# Designing a minibinder against an Acidithiobacillus DUF4935 protein

The starting design was an 89-residue helical minibinder, set against a DUF4935 domain-containing protein from Acidithiobacillus. All structures and binding effects here are model predictions, and experiments might show otherwise.

Target sequence: MKHIFIDANIFVSFFEIKSDNLSELEKLVGLVKSKAAMLWLPEQTKREFWRNREKSIKKYLQDFEQLNSLGTPPLLVREHRDFDELKNKAEEVGVLRREIAKSIKENIDKQKTNADKIIRKLFDVAIPIDTDNEEIFKSSWQRSLCHLPPGKSDDIGDRLCWVGLLKSLPEKATLHIVSDDSDYKNEGFSDDIRPYLEYEWRSKNGGTVKLWNGSSSD

Starting design: GRRERRKALLKIFKESESKDFKEFGKQLVKFVKENKDDDDDDDDDDDDVFEDDDEDAFKKFLKKMNKNGFFKSSAMFHIFMLFFIFLSD

A model of the two together, with the target as the first chain:
């Protein structure tokens, strides 16, 4: 049986997927429904997704709204006979861009994008992990204080997900972690999972853990 | 089993209405054929794409496709990685 954990940032990346490729993800929903694979969803992951979703989409729209500013062109350009027409056309483009962004913001605020629909379907078929559980929280807090992976010194979010997986998955599970986050990754020359996390999974669960990372393939 | 999942993966890519999925599937089949032993020069069945070390071979393939510019974004890379993980053994 295959066990899969998908980091919140991977779900956030779905907002940058073309609609025809995004539609193919419906097949993954079907695989989870048929129990061909088991998708685990810590409550912490879901919270991180909703928190980061707004920030990421807002940044994308801000970058779009700021395109094609004329700025302050050189005097030779501003004195050209066609400059007034160029300026007017740039303003028309600016108005249209702002109108497009306004319409998109409404759909984003209502959580009605195609990506939102697919992500909710995946969340609905996933196995939840209650990372607000006292035992999981205390263990994660202790890991943070002791600087144990995964995660940075003061951030227990990744630790909540990891401890949740350790306590929730069946013994001898093969776990696939999908994340671009360096917190799971070996700090050496390998793109593999951190040795501490691999050892901990093998010793406590008895199974295998694999990292799937697309960010440092040099 | 493993053979049936490999066939399902290839079927999804070959039969997809998405150009990106079809092209990915074509490049995957080509990659596997180029990395087979030279002793197997007969007209082989395309169904036999992955062997027992499929994860390492697929990771190498993804890196090659990424360096060749196939993935227009990290999101596009994530989709194909997810399909492999869900469909492979």

The binder's fourth helix lay between helices and strands of the target. From it, Leu82 and Phe86 reached hydrophobic target residues including Ile6, while His78 hydrogen-bonded to the target's Ser13 and Asp180. The binder's third helix met the target's Lys210 and Trp212, and its second helix and the preceding loop lay against the target's Asn21 and Glu24. This design served as the initial running best.

## Candidate 1

With Phe21Leu + Leu87Tyr installed, the design was predicted to be an inferior binder. Tyr87 kept the target's Leu31 and added Leu28, but the smaller Leu21 no longer reached the target's Asn21. The binder's Asp20 also lost its hold on the target's Lys18 and Asn21, so loosening around the second helix may have outweighed the gain.

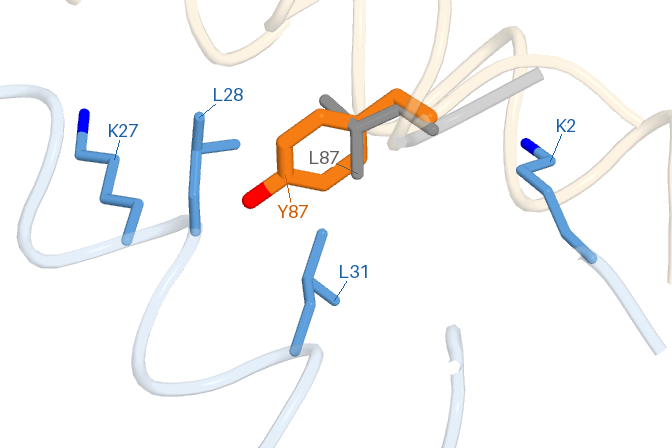
Leu87Tyr beside the target's Lys27, Leu28 and Leu31, with the old side chain gray, the new one orange and target residues blue. In every panel, a dashed line is a polar contact in that particular model; only those that persist from model to model count as bonds in the text.

## Candidate 2

Ser16Phe + Glu17Asp + Leu82Val + Ile85Gly came out far weaker than the running best in the prediction. The binder changed pose, and position 16 lost its hydrogen bond to the target's Glu24. Val82 left the target's Ile6, Phe14 and Val178 for Ile4, His176 and Trp212, which Ile85 had covered. Shrinking both hydrophobic side chains plausibly unseated the helix.

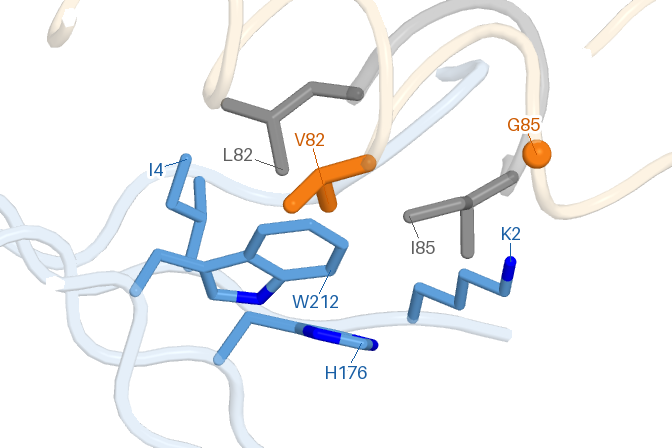
Leu82Val + Ile85Gly near the target's Ile4, His176 and Trp212, with the old binder laid onto the new pose.

## Candidate 3

Applied to the running best, Arg5Lys + Glu17Arg + Leu82Arg + Asp89Gln strongly disfavored predicted binding. No reliable binding arrangement emerged. Of the replaced residues, only Leu82 had been well packed against the target, which makes a charge among the target's Ile6, Phe14 and Val178 the likeliest cause.

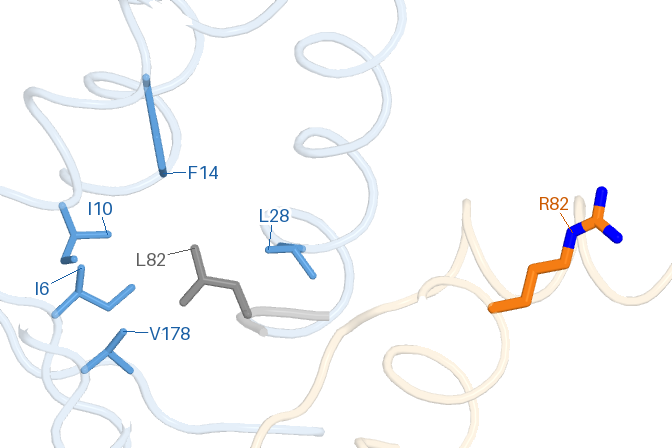
Leu82Arg near the target's Ile6, Phe14 and Val178, with the variant laid onto the earlier design's pose.

## Candidate 4

With Ile79Leu + Leu82Phe in place, predicted binding fell sharply. Both positions kept their partners, with Leu79 adding the target's Glu24 and Phe82 adding Ile10 and Leu28. However, the binder's Phe21, Ala75 and Phe83 each lost some packing. The ring may have crowded the site, though the contacts hardly explain so large a drop.

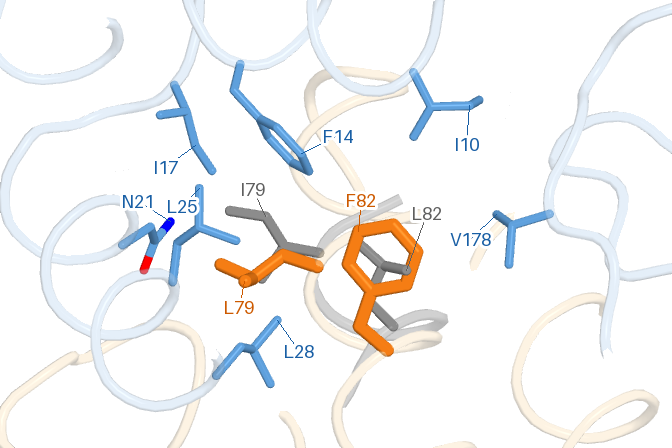
Leu82Phe + Ile79Leu among the target's Ile10, Phe14, Leu25, Leu28 and Val178.

## Candidate 5

For Arg5Gln + Ala75Ile + Phe83Ile + Leu87Met, the modelled consequence was a large loss in complex formation. Ile75 reached only the target residues alanine already had: Ser13, Glu16 and Ile17. Ile83 and Met87 merely grazed the target helix bearing Leu28 and Leu31, and position 5 remained uninvolved. Extra bulk at 75 combined with thinner packing farther along may have been responsible.

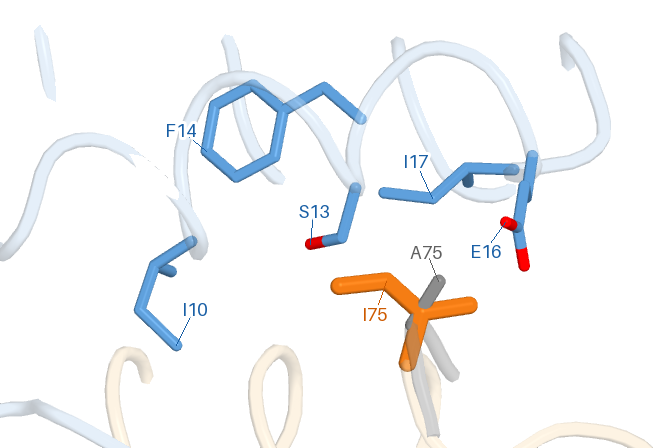
Ala75Ile beside the target's Ser13, Glu16 and Ile17.

## Candidate 6

Lys59Gln + Phe83Asn moved predicted binding in neither direction. Asn83 gave up most of the ring's packing on the target's Glu24, Leu25, Lys27 and Leu28. Gln59 stayed on the target's Trp212, kept the hydrogen bond to Leu211's backbone and added another to that of Asn213. Either that compensated, or the ring at 83 mattered less than its contacts suggested.

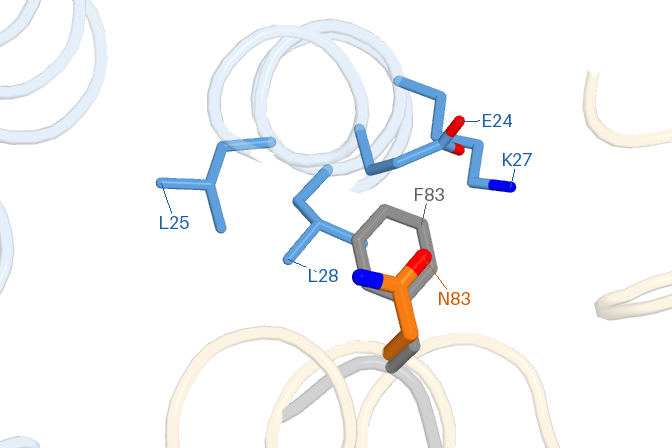
Phe83Asn beside the target's Glu24, Leu25, Lys27 and Leu28.

## Candidate 7

Installing Lys59Phe + Asp89Tyr gave a poorer predicted binder. Phe59 lay against the target's Lys210, Trp212 and Asn213, but its ring could not donate the hydrogen bond to Leu211's backbone, a plausible cost. Tyr89, like the aspartate, only brushed the target's Lys2.

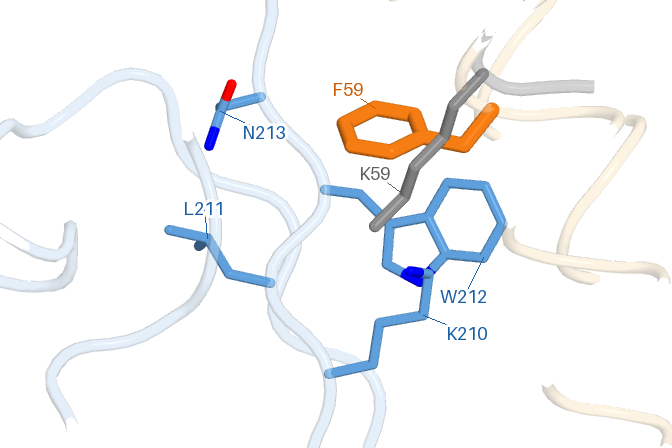
Lys59Phe beside the target's Lys210, Leu211, Trp212 and Asn213.

## Candidate 8

Against the running best, Glu55Ile + Leu87Gln was computed to be weaker. Ile55 still touched the target's Lys210 and Trp212 but could not form the salt bridge to that lysine. Polar Gln87 largely let go of the target's Leu31. Either loss could have contributed.

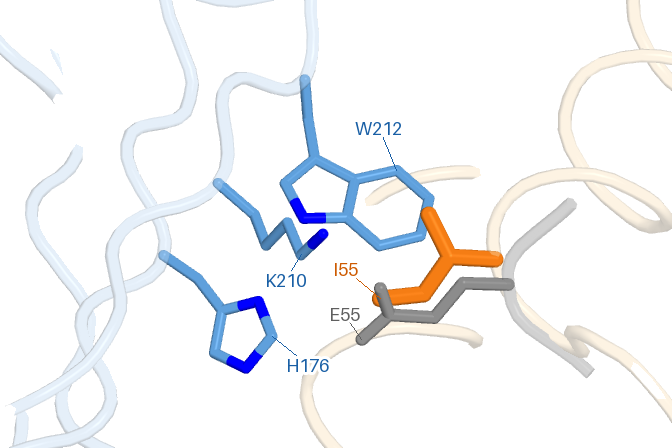
Glu55Ile near the target's His176, Lys210 and Trp212.

## Candidate 9

Ile12Glu + Lys19Leu + Phe21Ile + Phe86Asp heavily disfavored binding in the model. The binder shifted pose, with Glu12 pairing with the target's Lys33 and Ile21 moving to Lys27. Phe86 had nestled among the target's Ile4, Ile6, Leu28, Leu31, Val32 and Ala37, whereas Asp86 met only Lys2. The cost of burying a carboxylate probably helped drive the move.

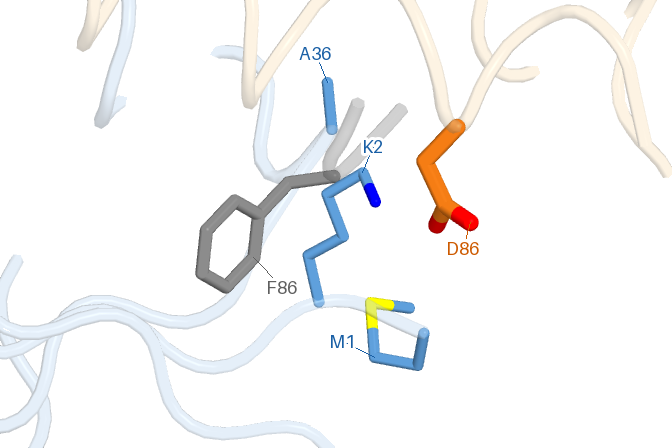
Phe86Asp near the target's Met1, Lys2 and Ala36, with the old binder laid onto the new pose.

## Candidate 10

Once Lys67Met + Ala75Val + Ile79Val + Phe86Leu went in, predicted binding fell. Leu86 kept most of phenylalanine's partners, and Met67 made no lasting contact. Val75 traded the target's Glu16 for Phe14, the shorter Val79 lost Ile17 and Asn21, and the binder's His78 lost its bond to the target's Ser13. The trouble may therefore have lain around 75 and 79.

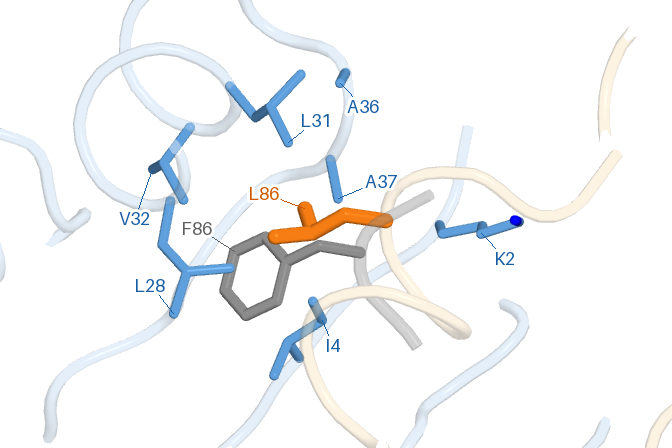
Phe86Leu among the target's Ile4, Leu28, Leu31, Val32 and Ala37.

## Candidate 11

The predicted consequence of Phe77Met + His78Tyr was a gain in complex formation. Met77 rested on the target's Gly214, as phenylalanine had. Tyr78 gave up the target's Ser13 but kept Ile10 and the Asp180 hydrogen bond, reached Val178 and Asn213, and bonded to Gly214's backbone. A longer ring with a hydroxyl seemed to suit this partly polar spot. Both mutations were carried forward as the running best.

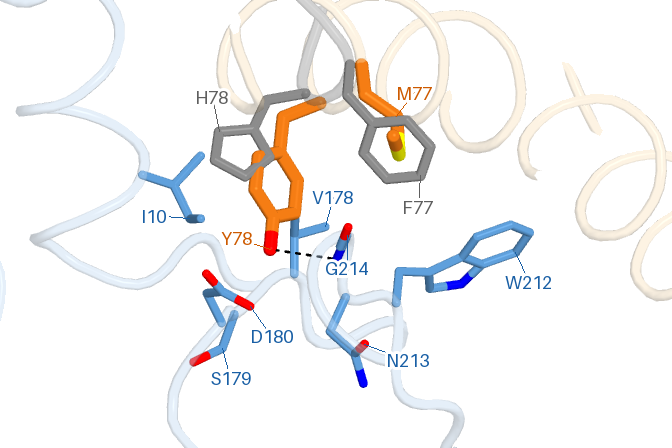
His78Tyr + Phe77Met near the target's Ile10, Val178, Asp180, Asn213 and Gly214.

## Candidate 12

Lys59Arg + Ser74Lys + Met76Leu + Phe86Val sent predicted binding upward. Lys74 formed a new salt bridge to the target's Asp180, and Leu76 gained packing on Asn21. Arg59 restored the hydrogen bond to the target's Leu211 backbone, which lysine had lost in the running best. Val86 dropped the target's Ile4 and Val32 but kept Leu28, Leu31 and Ala37, and its backbone bonded to Lys2. No mutation could be credited alone, and all four entered the running best.

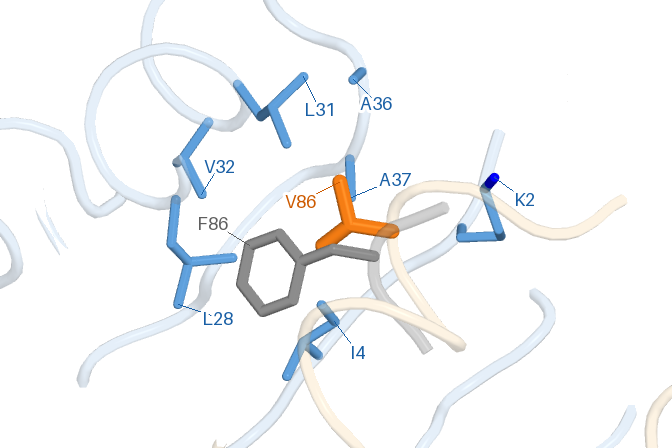
Phe86Val among the target's Lys2, Leu28, Leu31 and Ala37.

## Candidate 13

With Asp20Glu + Arg59Asn + Ala75Leu + Leu87Tyr installed, the model expected an inferior binder. Glu20 lost the salt bridge to the target's Lys18, and Asn59, perhaps too short, lost the bond to Leu211. Leu75 moved from the target's Ser13 to Phe14 and Ile17, while Tyr87 simply stayed on Leu31. The missing polar links offered a reasonable explanation.

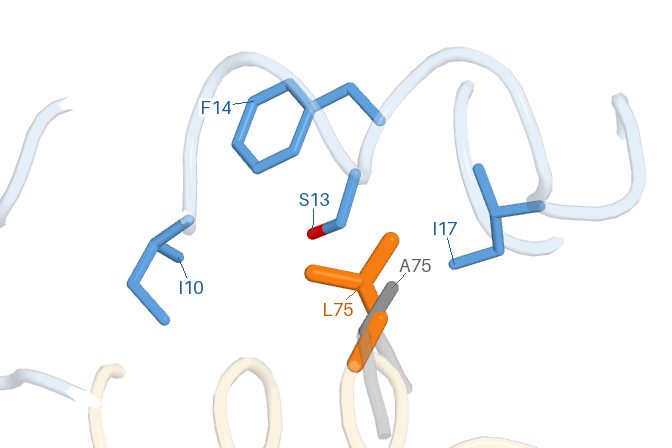
Ala75Leu near the target's Ser13, Phe14 and Ile17.

## Candidate 14

Arg2Gln + Asp52Lys was predicted to be about equivalent to the running best, which was retained. Neither position held a lasting contact with the target before or after, which probably explains why even a charge reversal was tolerated.

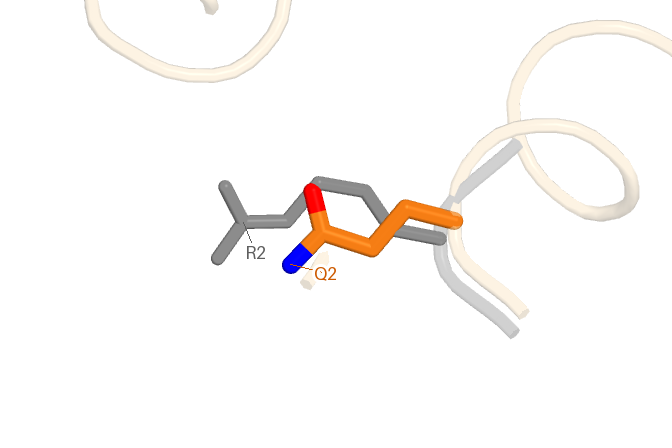
Arg2Gln, with no target residue close enough to be drawn.

## Candidate 15

Applied to the running best, Lys19Pro + Phe83Tyr was neutral for predicted binding and was not kept. Pro19, like lysine, only skimmed the target's Asp20. Tyr83 stayed on the target's Leu28 and Leu31 and hydrogen-bonded to Glu24's backbone, but left Lys27. Packing losses at the binder's Phe21, Tyr78 and Ile79 may have cancelled any benefit.

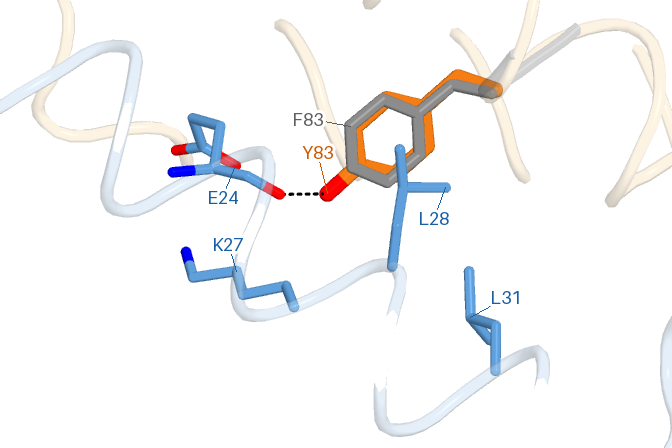
Phe83Tyr beside the target's Glu24, Lys27, Leu28 and Leu31.

## Candidate 16

With Arg5Gln + Ser18Leu + Phe83Glu + Phe84Ile in place, modelled binding fell steeply. Gln5 removed a positive charge near the target's Lys2, and Ile84 stayed on Trp212. However, Glu83 brought a negative charge close to the target's Glu24, and Leu18 lost serine's hydrogen bond to Asn21. The binder's Ser16 and Asp20 lost their polar links too. Repulsion and the collapse of this network were both plausible causes.

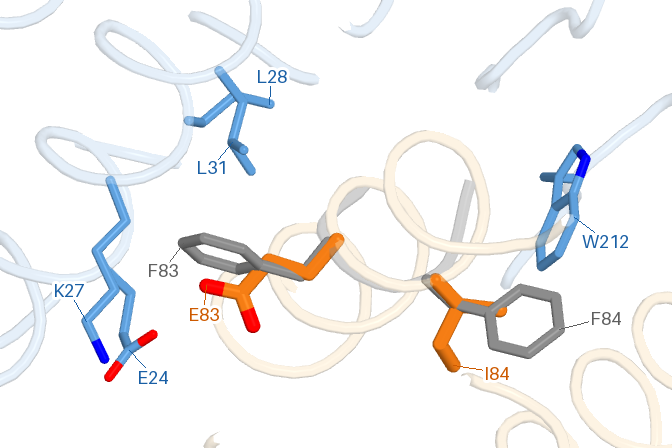
Phe83Glu + Phe84Ile near the target's Glu24, Lys27, Leu28 and Trp212.

## Candidate 17

For Arg5Tyr + Ile12Val + Tyr78Asn + Phe84Glu, the computed consequence was a loss of binding. Asn78 kept the target's Ile10 and the Asp180 bond but no longer reached Val178, Asn213 or Gly214, suggesting that tyrosine's reach mattered. Glu84 set a charge against the target's Trp212, from which the binder's Phe58 withdrew. Positions 5 and 12 remained peripheral.

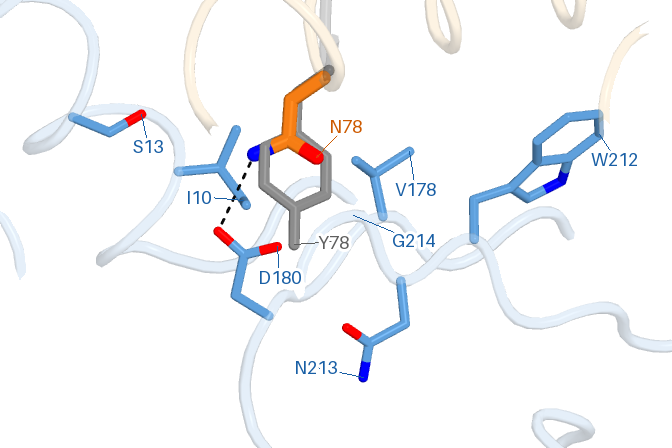
Tyr78Asn near the target's Ile10, Val178, Asp180 and Gly214.

## Candidate 18

Phe21Ile + Leu82Tyr + Ile85Asn + Ser88Glu drove predicted binding far downward. The model could not place the binder with confidence. Leu82 had sat against the target's Ile6 and Leu28, and Ile85 against Ile4, His176 and Trp212. A bulky tyrosine and a polar asparagine probably fitted those surfaces poorly, though the other mutations could have contributed.

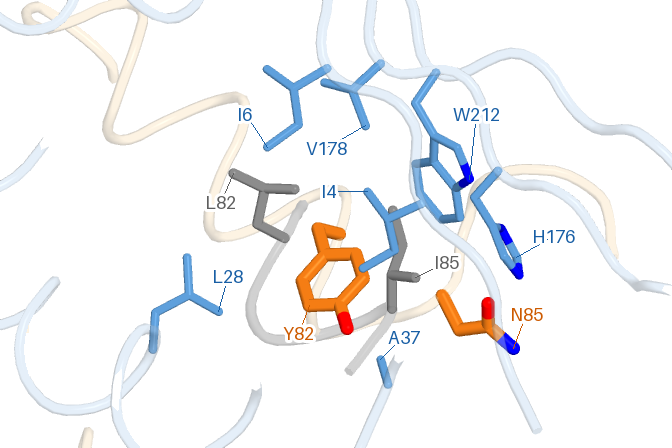
Leu82Tyr + Ile85Asn near the target's Ile4, Ile6, Leu28 and Trp212, with the variant laid onto the earlier design's pose.

## What this target wants from a binder

The best design overall was candidate 12, carrying Lys59Arg + Ser74Lys + Met76Leu + Phe77Met + His78Tyr + Phe86Val. It was predicted to bind better than the starting design, with a confidently modelled interface.

Final design: GRRERRKALLKIFKESESKDFKEFGKQLVKFVKENKDDDDDDDDDDDDVFEDDDEDAFRKFLKKMNKNGFFKSKALMYIFMLFFIVLSD

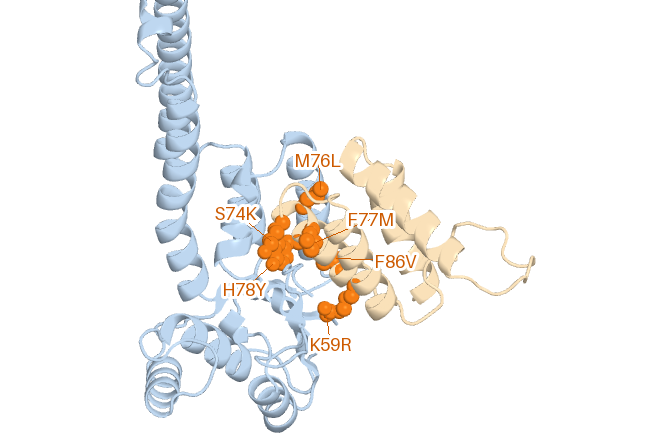
The whole final complex, with the target pale blue, the binder pale orange and the side chains that differ from the start as orange spheres.

Because mutations always came in groups, these preferences are inferences. The predictions favored a fourth helix with well-fitted hydrophobic side chains: leucine at 82, isoleucine at 79 and 85, and leucine at 87. Position 86 needed to stay hydrophobic, but valine was large enough. Position 83 was more forgiving, accepting asparagine or tyrosine in candidates that held level.

Around that core, the predictions favored specific polar partners. Tyrosine at 78 and lysine at 74 engaged the target's Asp180, Glu55 paired with the target's Lys210, and a long hydrogen-bond donor at 59 reached the target's Leu211 backbone. The binder's Ser16, Ser18, Asp20 and Phe21 were best left against the target's Lys18, Asn21 and Glu24.

The predictions argued against replacing Leu82, whether with something smaller, aromatic or charged, and against enlarging Ala75. They also disfavored glycine or asparagine at 85 and acidic side chains at 83, 84 or 86, where the target offered hydrophobic surface or a negative charge of its own.